A minibinder against the transporter ATPase EcfA2

The surface that the binder covered on EcfA2, an energy-coupling factor transporter ATP-binding protein from Desulfobulbaceae, ran from a helix near the N-terminus through a phenylalanine-bearing loop into a strand, with a more C-terminal helix at its edge. Every structure and every effect on binding described here was predicted by computation, not measured.

Target sequence: MNAYLIIGEPGTRKSSLLRSLTGCFNRNYRDIELLDGTTIKLYARVSTLQESKTNARDFIAEVAKRDCPNVIFSLLPDPNPLFPIPYPDAQSYIDTFLEAGWHFVRTAVVGVHPISPTIPHVAHFPRAASQPINIVARNIRAHFEWY

Starting binder, 72 residues: QLIPFTEEDLENVRWLMELGMSEEDGRFFITMMKQDMSEEDQEEFEQFIQRHLQRGGSEDFISLYREFRRRR

Predicted complex (target, then binder):
Amino acid sequence: MNAYLIIGEPGTRKSSLLRSLTGCFNRNYRDIELLDGTTIKLYARVSTLQESKTNARDFIAEVAKRDCPNVIFSLLPDPNPLFPIPYPDAQSYIDTFLEAGWHFVRTAVVGVHPISPTIPHVAHFPRAASQPINIVARNIRAHFEWY
Amino acid sequence: QLIPFTEEDLENVRWLMELGMSEEDGRFFITMMKQDMSEEDQEEFEQFIQRHLQRGGSEDFISLYREFRRRR
């Protein structure tokens, strides 16, 4: 599984960013059409996993049903404040996904949270909350190399 | 005609508002999409939106919808 990840605190507009990146209203997967006409077959989960009460093992099972080689999703940097044990911090989710054999291709940290996840190709977008969402999405697309 | 909005519908309205649409227009657009478009048309429209946004195009979704409908 090739993973594209957005990490941000509540209020950093993660679900809107995912929709702007994928065009997904109510669907969970999308073909990302690149400028050269090729496509990335992508399973898109718009709701943040901790906030939608989806633990890492449940998400692995959810994604496995879709027969898609790529996934985009989002995490809170910190645990779900009401249910922190089943819905832990982003690094704990990442560790479970890495153990399951997932590869984190590109990761965007939106907002000012200082999280430094132990995966390659992490970029920080600290001014994301003060920019128009289309500009933030364009910059994340460039980081994801979705040309 | 007043289908209750799911939490996902409300998230879509918030997204449209972040792109510059009024709450009233966003709610109307989501209602129209759900009631007036088949699942196949919704999928084709979503792909049309993805292509447009990928190319750096305008997020005026009412105009995008009109353009999509004219081509059909």
């Amino acid at each position: 599984m090739n993973a594209y990840l957005i990490i941000g605190e509540p209020g950093t507009r993660k679900s809107s960013l995912l929709r702007s990146l994928t065009g997904c209203f109510n669907r969970n997967y999308r073909d990302i059409e690149l400028l050269d006409g090729t496509t990335i077959k992508l399973y898109a989960r718009v709701s943040t996993l901790q906030e939608s009460k989806t633990n890492a093992r449940d998400f692995i099972a959810e994604v496995a049903k879709r027969d898609c080689p790529n996934v985009i999703f989002s995490l809170l940097p910190d645990p779900n404040p009401l249910f922190p044990i089943p819905y832990p911090d982003a690094q704990s989710y990442i560790d479970t996904f890495l153990e399951a054999g997932w590869h984190f291709v590109r990761t965007a940290v939106v907002g000012v949270h200082p999280i430094s996840p132990t995966i390659p190709h992490v970029a920080h977008f600290p001014r994301a909350a003060s920019q128009p969402i289309n500009i933030v999405a364009r910059n994340i697309r460039a980081h994801f190399e979705w040309y | 005609q007043l289908i209750p909005f799911t939490e996902e519908d409300l998230e879509n309205v918030r997204w449209l508002m972040e792109l510059g649409m009024s709450e009233e227009d966003g709610r109307f657009f989501i209602t129209m999409m759900k009631q007036d478009m088949s699942e196949e048309d919704q999928e084709e429209f979503e792909q049309f939106i993805q292509r447009h946004l990928q190319r750096g195009g305008s997020e005026d979704f009412i105009s995008l919808y009109r353009e999509f409908r004219r081509r059909r």

The starting binder had four helices and relied mostly on the first and third. On helix 1, Trp15 lay across target Ser16, Arg19, Ser20 and Phe25, while Glu11 formed a salt bridge with target Arg19. Helix 3 followed the loop and strand, its Glu46 hydrogen-bonding to the backbone of target Phe25. Hydrophobic side chains from all four helices gathered around that phenylalanine.

Each mutant was made from, and compared with, the best design at that point, called the baseline. Target residues are labelled as such, and all others belong to the binder.

1. Phe29→Leu gave a far higher predicted affinity and became the baseline. This helix 2 position rested against target Phe25 both before and after the replacement, so the contacts alone did not explain so large a gain. A smaller aliphatic side chain may have let the surrounding hydrophobic residues settle more comfortably around the target's ring.

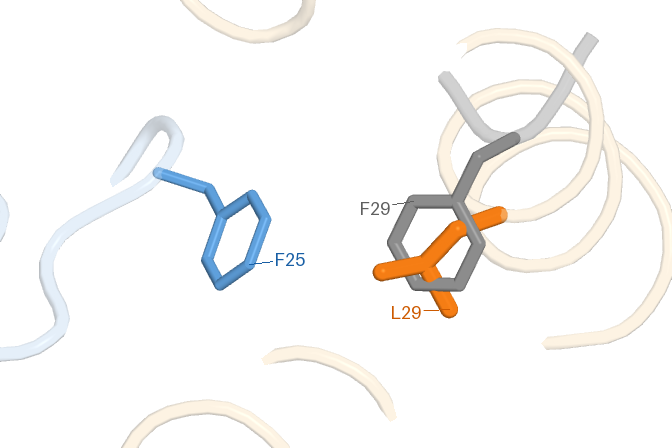
Phe29→Leu beside target Phe25, with the old side chain in gray, the new one in orange and the target residue in blue. Each close-up shows one of several predicted models, with close polar atoms joined by dashes; the discussion ignores those that don't recur across predictions.

2. With Glu18→Gln/Glu39→Lys, predicted affinity was lower, and the baseline stayed. On helix 1, Gln18 kept the glutamate's hydrogen bond to target Ser16 and its contacts with target Arg13 and Ile133. On helix 3, Glu39 had formed a salt bridge with target Arg27, whereas Lys39 found no lasting partner. Leu29 also lost target Phe25, and Glu46 lost target Arg27 and its bond to the backbone of target Asn26. Making the binder more positive near these arginines was a plausible cause, though neither replacement was tested alone.

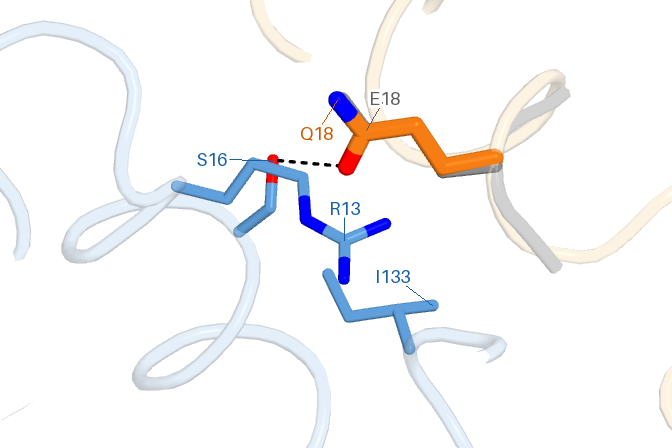
Glu18→Gln with target Arg13, Ser16 and Ile133.

3. Glu43→Gln/Gln50→Gly raised predicted affinity, and both helix 3 replacements were carried forward. Glu43 had leaned on target Arg27; Gln43 instead met target Asn28, adding a hydrogen bond through its own backbone. Gln50 had lain against target Thr22, Arg30 and Ile32, and glycine traded that packing for a backbone hydrogen bond to target Arg30. New bonds joined Glu46 to target Asn28 and Gln54 to target Arg30, while Leu16 and Leu29 left target Phe25 and the Glu39 salt bridge disappeared. Removing a side chain may have let the helix sit closer to the strand, but the gain belonged to the pair.

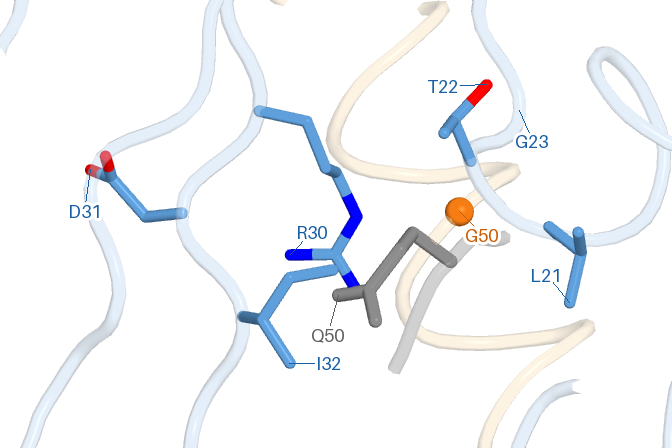
Gln50→Gly among target residues including Thr22, Arg30 and Ile32.

4. Leu2→Gln/Arg51→Asn also had a higher predicted affinity and took over as the baseline. Position 2, in the N-terminal loop, had no steady hold on the target as either residue. On helix 3, Arg51 had by then only grazed target Arg30 and Glu33, but Asn51 made a hydrogen bond to target Arg30, and Gln47 gained one to the same arginine. A short, neutral amide can accept a bond from a guanidinium group without the repulsion that another arginine brings, which made position 51 the likelier source of the gain.

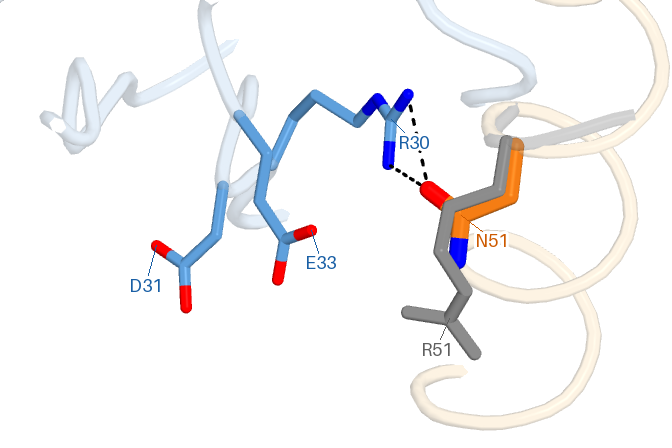
Arg51→Asn with target Arg30, Asp31 and Glu33.

5. Pro4→Glu/Phe61→Leu left predicted affinity about the same and was not kept. Neither position, in the N-terminal loop and helix 4 respectively, engaged the target before or after. Phe61 had touched target Phe25 in the starting design, but that contact was already gone, which probably explained why its ring was dispensable.

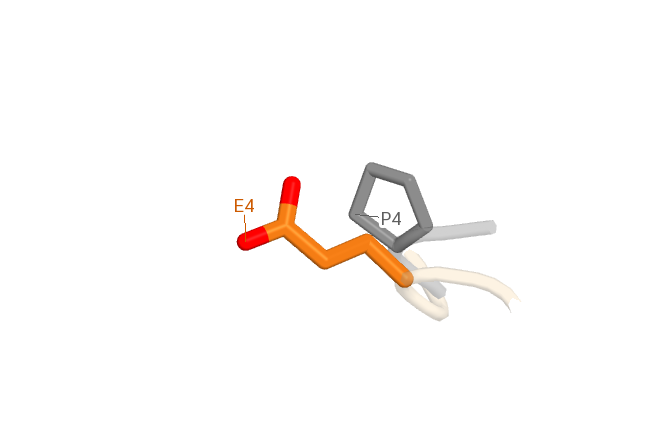
Pro4→Glu, with no target residue near enough to be drawn.

6. For Glu8→Tyr, predicted affinity was far lower, and the mutant was dropped. Glu8, early in helix 1, had rested against target Asn26. The tyrosine kept that contact, added a hydrogen bond to it and reached target Ser47. Farther along the helix, however, Asn12 lost its bond to target Asn26 and Glu18 lost its bond to target Ser16. The bulky ring seemed to have won local contacts at the expense of how the whole helix was seated, and the loss of negative charge may have contributed.

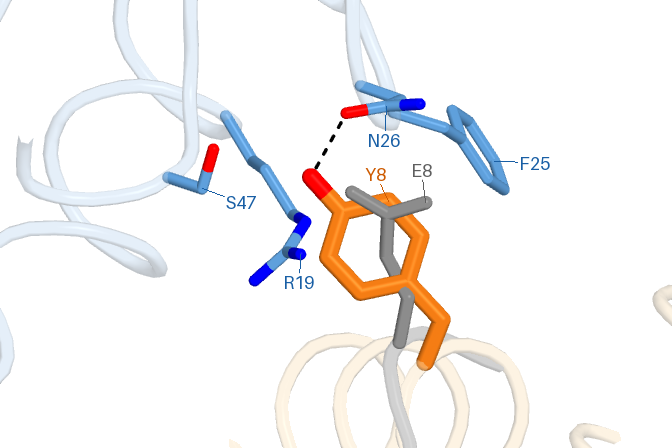
Glu8→Tyr with target Arg19, Phe25, Asn26 and Ser47.

7. Gln42→Leu/Phe48→His lowered predicted affinity and was set aside. Position 42 only brushed target Asn28 as either residue, and position 48 had no regular contact at all. The losses fell on their helix 3 neighbours: Gln43 gave up its backbone bond to target Asn28, and Gln47 its bond to target Arg30. This suggested an indirect effect on the packing or placement of the helix, for which either replacement could have been responsible.

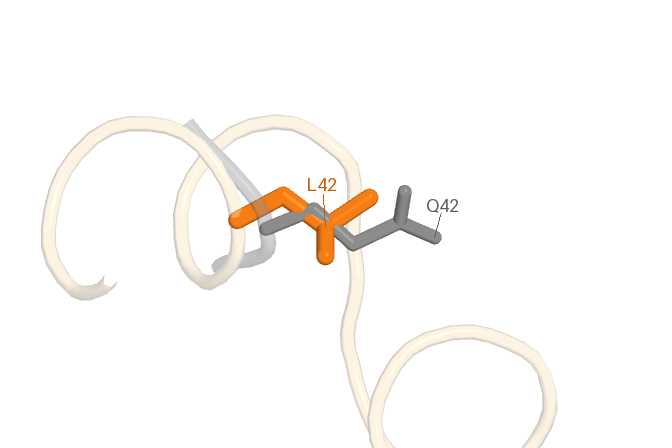
Gln42→Leu, with no target residue within drawing distance.

8. Glu59→Arg/Ile62→Leu made no appreciable difference to predicted affinity, so the baseline stood. Position 59, in the loop before helix 4, and position 62, within that helix, lacked stable target contacts in both designs. Ile49 picked up a contact with target Gly23, without evident benefit.

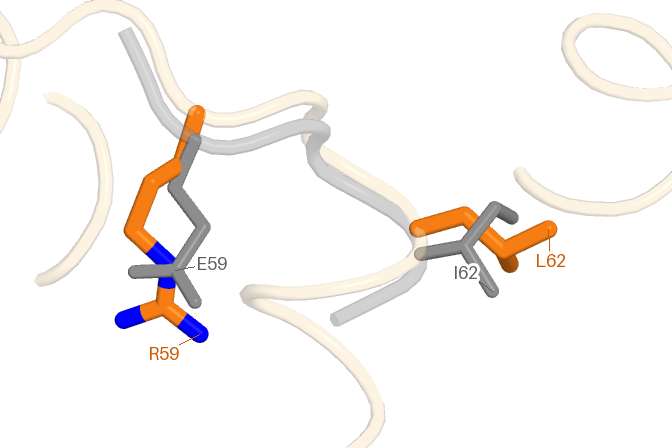
Glu59→Arg/Ile62→Leu, with no target residue close enough to appear.

9. The mutant Glu8→Leu/Ile30→Ala had a lower predicted affinity and was discarded. Leu8 still lay against target Asn26, but Ala30, on helix 2, no longer reached target Phe25 as the isoleucine had. The bonds from Asn12 to target Asn26 and from Glu18 to target Ser16 vanished, just as they had with Tyr8. That recurrence hinted that Glu8 helped hold helix 1 in place, although thinner packing around target Phe25 could also have accounted for the decline.

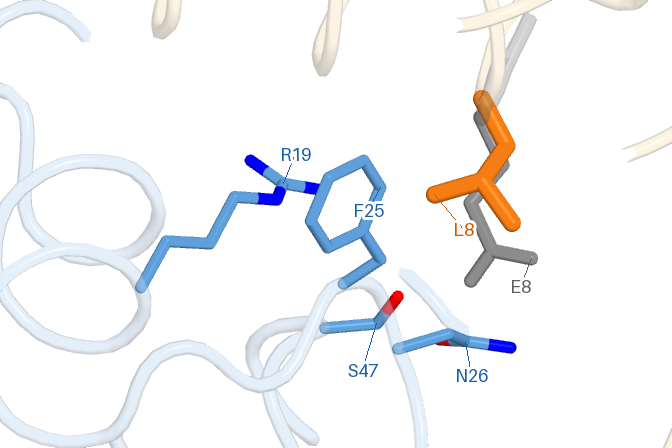
Glu8→Leu with target Arg19, Phe25, Asn26 and Ser47.

10. After Gln35→Leu, predicted affinity was essentially unchanged, and the replacement was not adopted. This helix 2 position made no persistent contact with the target as either residue, so the added hydrophobic surface apparently had nothing there to cover.

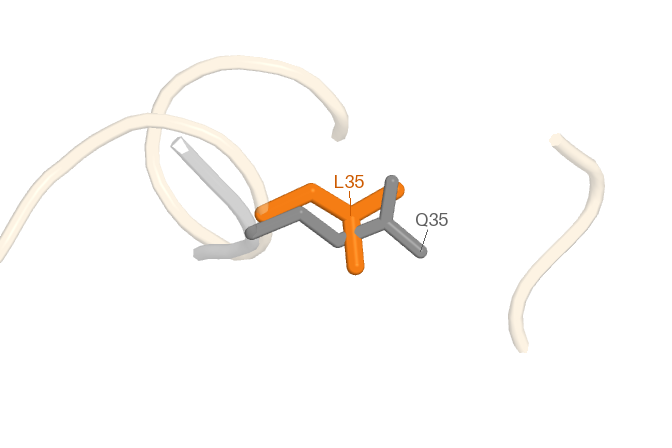
Gln35→Leu, with no target residue near enough to show.

11. Asn51→Lys brought predicted affinity lower, and the asparagine stayed. Its hydrogen bond to target Arg30 gave way to a glancing contact, with no other loss at the interface. Lysine's charged amine cannot accept a hydrogen bond and would tend to repel an arginine, so the result pointed to a real contribution from the amide.

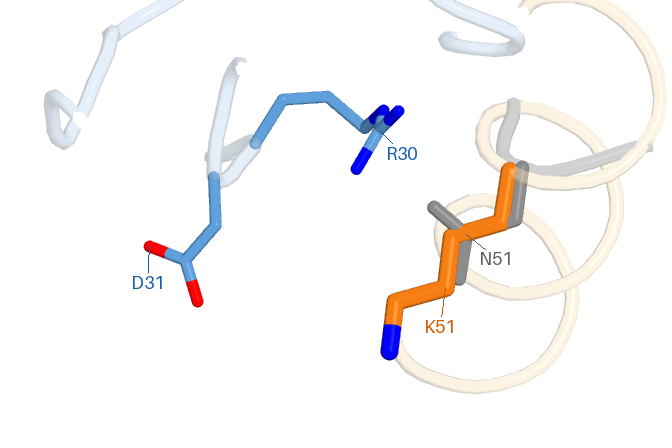
Asn51→Lys with target Arg30 and Asp31.

12. Glu24→Ala roughly matched the baseline in predicted affinity and was not carried forward. Neither side chain at this helix 2 position engaged the target. Removing an acid was thus not costly in itself, which suggested that the location of a charge mattered more than the binder's net charge.

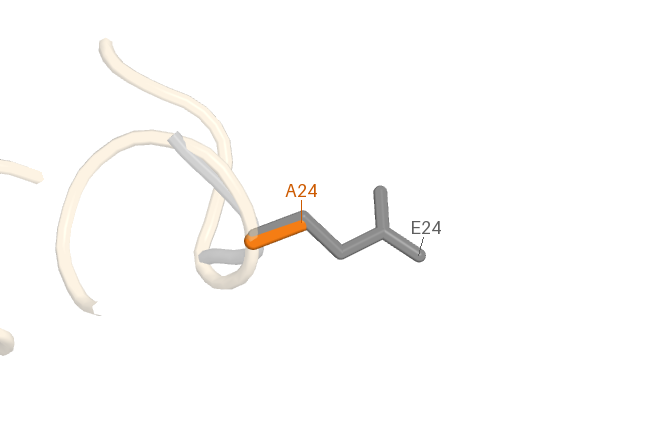
Glu24→Ala, with no target residue close enough to be drawn.

13. With Glu18→Phe/Glu46→Leu, predicted affinity was far lower, and the baseline was retained. Glu18 had made a salt bridge with target Arg13, a hydrogen bond to target Ser16 and a contact with target Ile133. Glu46 had nestled against target Cys24 and Phe25, bonding to the latter's backbone and to target Asn28. The mutant could not be placed reliably on the target, so its contacts were unknown. Hydrophobic side chains could not have supplied those polar bonds, and helices 1 and 3 presumably each lost an anchor.

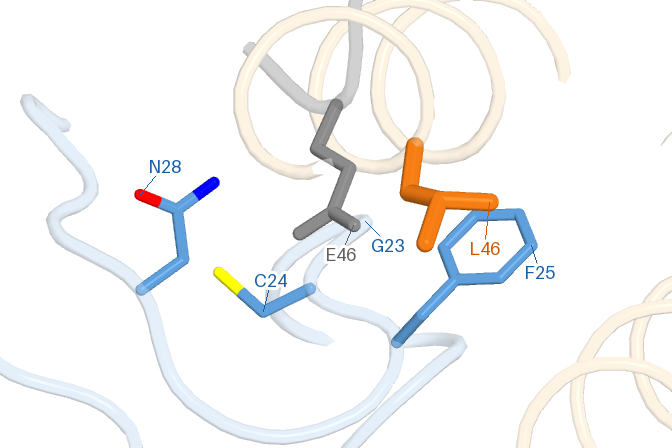
Glu46→Leu, with the mutant laid onto the earlier design's pose, beside target Gly23, Cys24, Phe25 and Asn28.

14. Gly50→Asp alone sent predicted affinity far lower and was rejected. The glycine backbone had bonded to target Arg30, and with aspartate no trustworthy arrangement of the complex emerged. An acid near an arginine might have looked attractive, but the helix probably lay too close to the target to accommodate and solvate a carboxylate. Glutamine had fitted here in the starting design, though with a different set of contacts along helix 3.

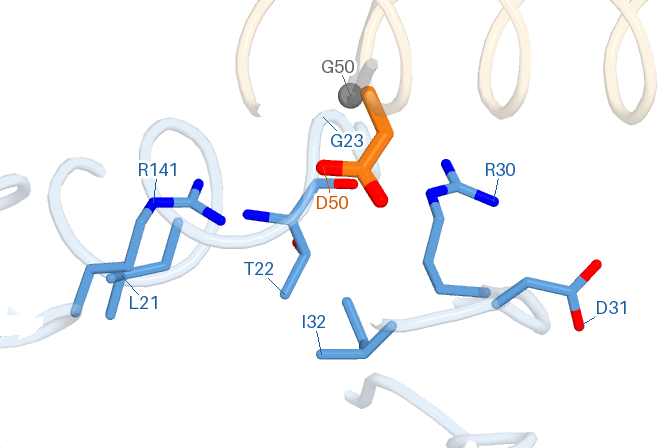
Gly50→Asp among target residues including Thr22, Gly23, Arg30, Asp31 and Ile32.

15. Met37→Leu had little effect on predicted affinity, and the methionine was kept. The position lay in the loop between helices 2 and 3, where neither residue held on to the target, and the exchange preserved its hydrophobic character.

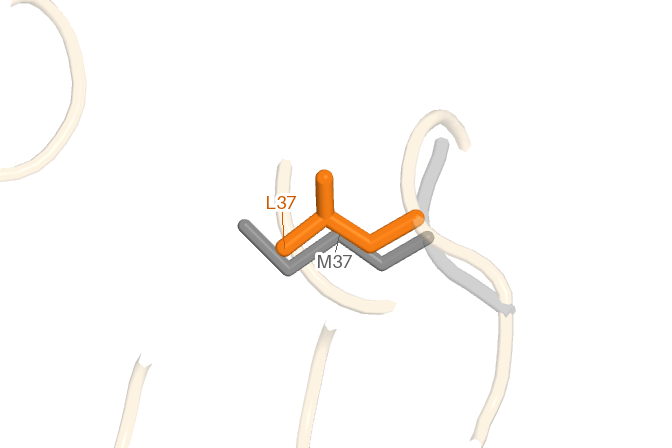
Met37→Leu, with no target residue within drawing range.

16. Asn51→Arg, a return to the starting residue, lowered predicted affinity and was not kept. The arginine only skimmed target Arg30 and Glu33, forfeiting the asparagine's hydrogen bond, and Gln43 lost its backbone bond to target Asn28. Because Gln2 remained in place, this reversal isolated position 51 and supported crediting it with the gain in mutant 4. Both long, positive side chains had now fared worse than the short amide.

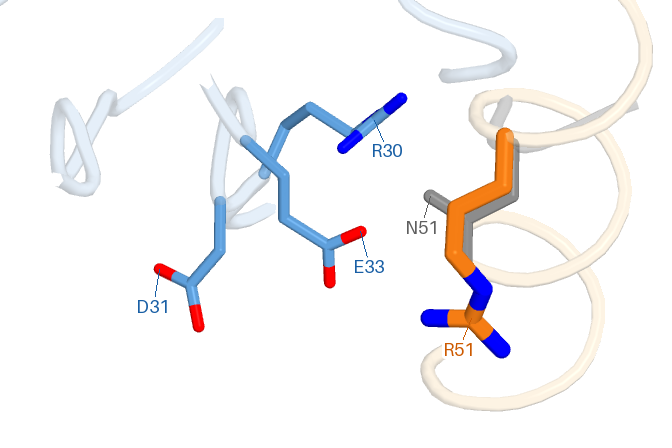
Asn51→Arg with target Arg30, Asp31 and Glu33.

17. Gln43→Arg/Glu46→Arg gave a far lower predicted affinity, leaving the baseline in place. Both original residues had bonded to target Asn28, and Glu46 also to the backbone of target Phe25. The mutant's position on the target was too uncertain for contacts to be read. It had probably suffered from losing the carboxylate acceptor and from bringing positive charge toward target Arg27 and Arg30, although the share of each replacement was unresolved.

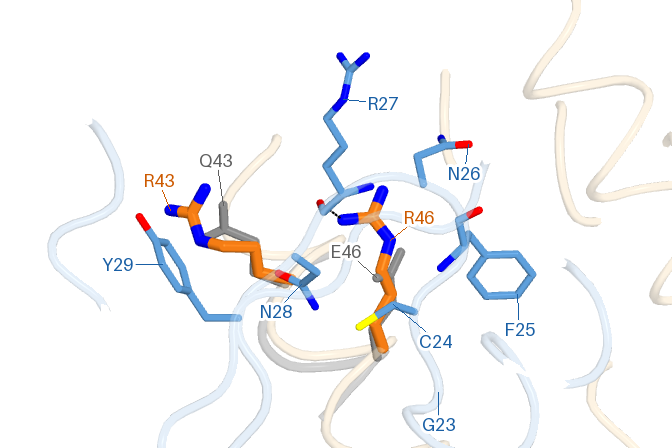
Gln43→Arg/Glu46→Arg beside the target segment from Gly23 to Tyr29.

18. For Glu11→Lys/Gly50→Pro, predicted affinity was again far lower, and neither replacement was retained. The baseline had a salt bridge from Glu11 to target Arg19 and a backbone bond from Gly50 to target Arg30, whereas the mutant found no dependable binding position. Lysine would have turned that attraction into repulsion, and proline would have added bulk while disrupting the hydrogen bonding within helix 3. Either might have been enough.

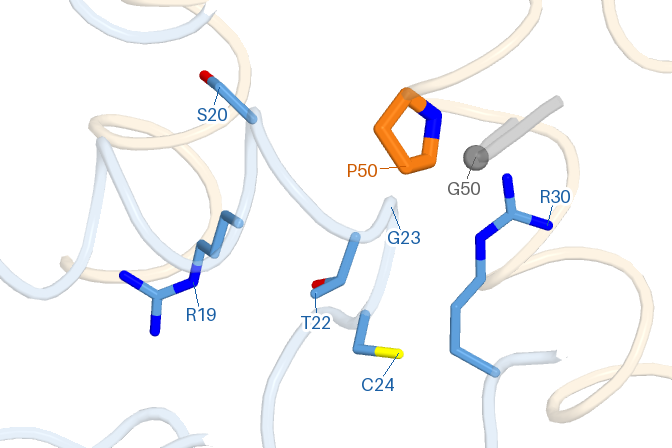
Gly50→Pro, with the mutant laid onto the earlier design's pose, near target residues including Thr22, Gly23, Cys24 and Arg30.

The best design overall was mutant 4, which carried Leu2→Gln/Phe29→Leu/Glu43→Gln/Gln50→Gly/Arg51→Asn. Its predicted affinity was far higher than that of the starting binder, and its interface was modelled with confidence.

Final binder: QQIPFTEEDLENVRWLMELGMSEEDGRFLITMMKQDMSEEDQQEFEQFIGNHLQRGGSEDFISLYREFRRRR

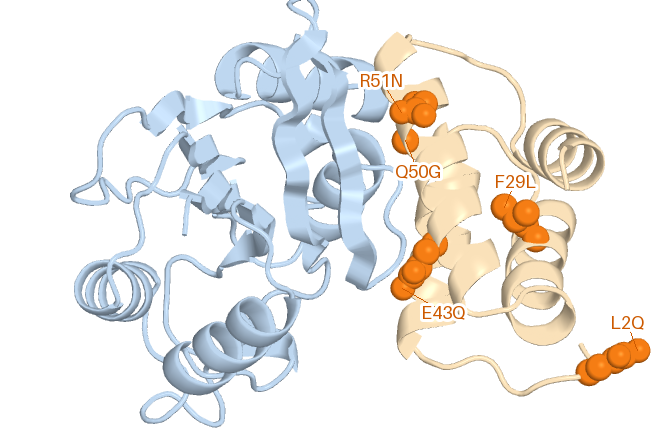
The whole final complex, with the target in pale blue, the binder in pale orange and the side chains that differ from the start as orange spheres.

Taken together, the predictions favored a hydrophobic cradle for target Phe25, bordered by acids and amides facing the target's arginines and asparagines. Trp15, Ile30, Met33 and Ile49 formed the cradle, with Leu53 against target Ser20, although none of these was replaced on its own. Leucine was strongly preferred to phenylalanine at position 29, even though its direct contact did not survive into the final model. On helix 1, the favored arrangement placed Glu8 and Asn12 at target Asn26, Glu11 at target Arg19, and Glu18 at target Arg13 and Ser16. On helix 3, it set Gln43 and Glu46 at target Asn28 and the adjoining loop, used glycine at position 50, and surrounded target Arg30 with the amides of Gln47, Asn51 and Gln54.

The predictions most clearly disfavored tyrosine at position 8, aspartate at 50, and lysine or arginine at 51. With less certainty about the individual residues, the paired replacements also argued against hydrophobic side chains at 18 and 46, positive charge at 11, 43 and 46, alanine at 30 and proline at 50. Changes outside the interface were mostly neutral, but the pair at 42 and 48 suggested caution next to the contact residues of helix 3.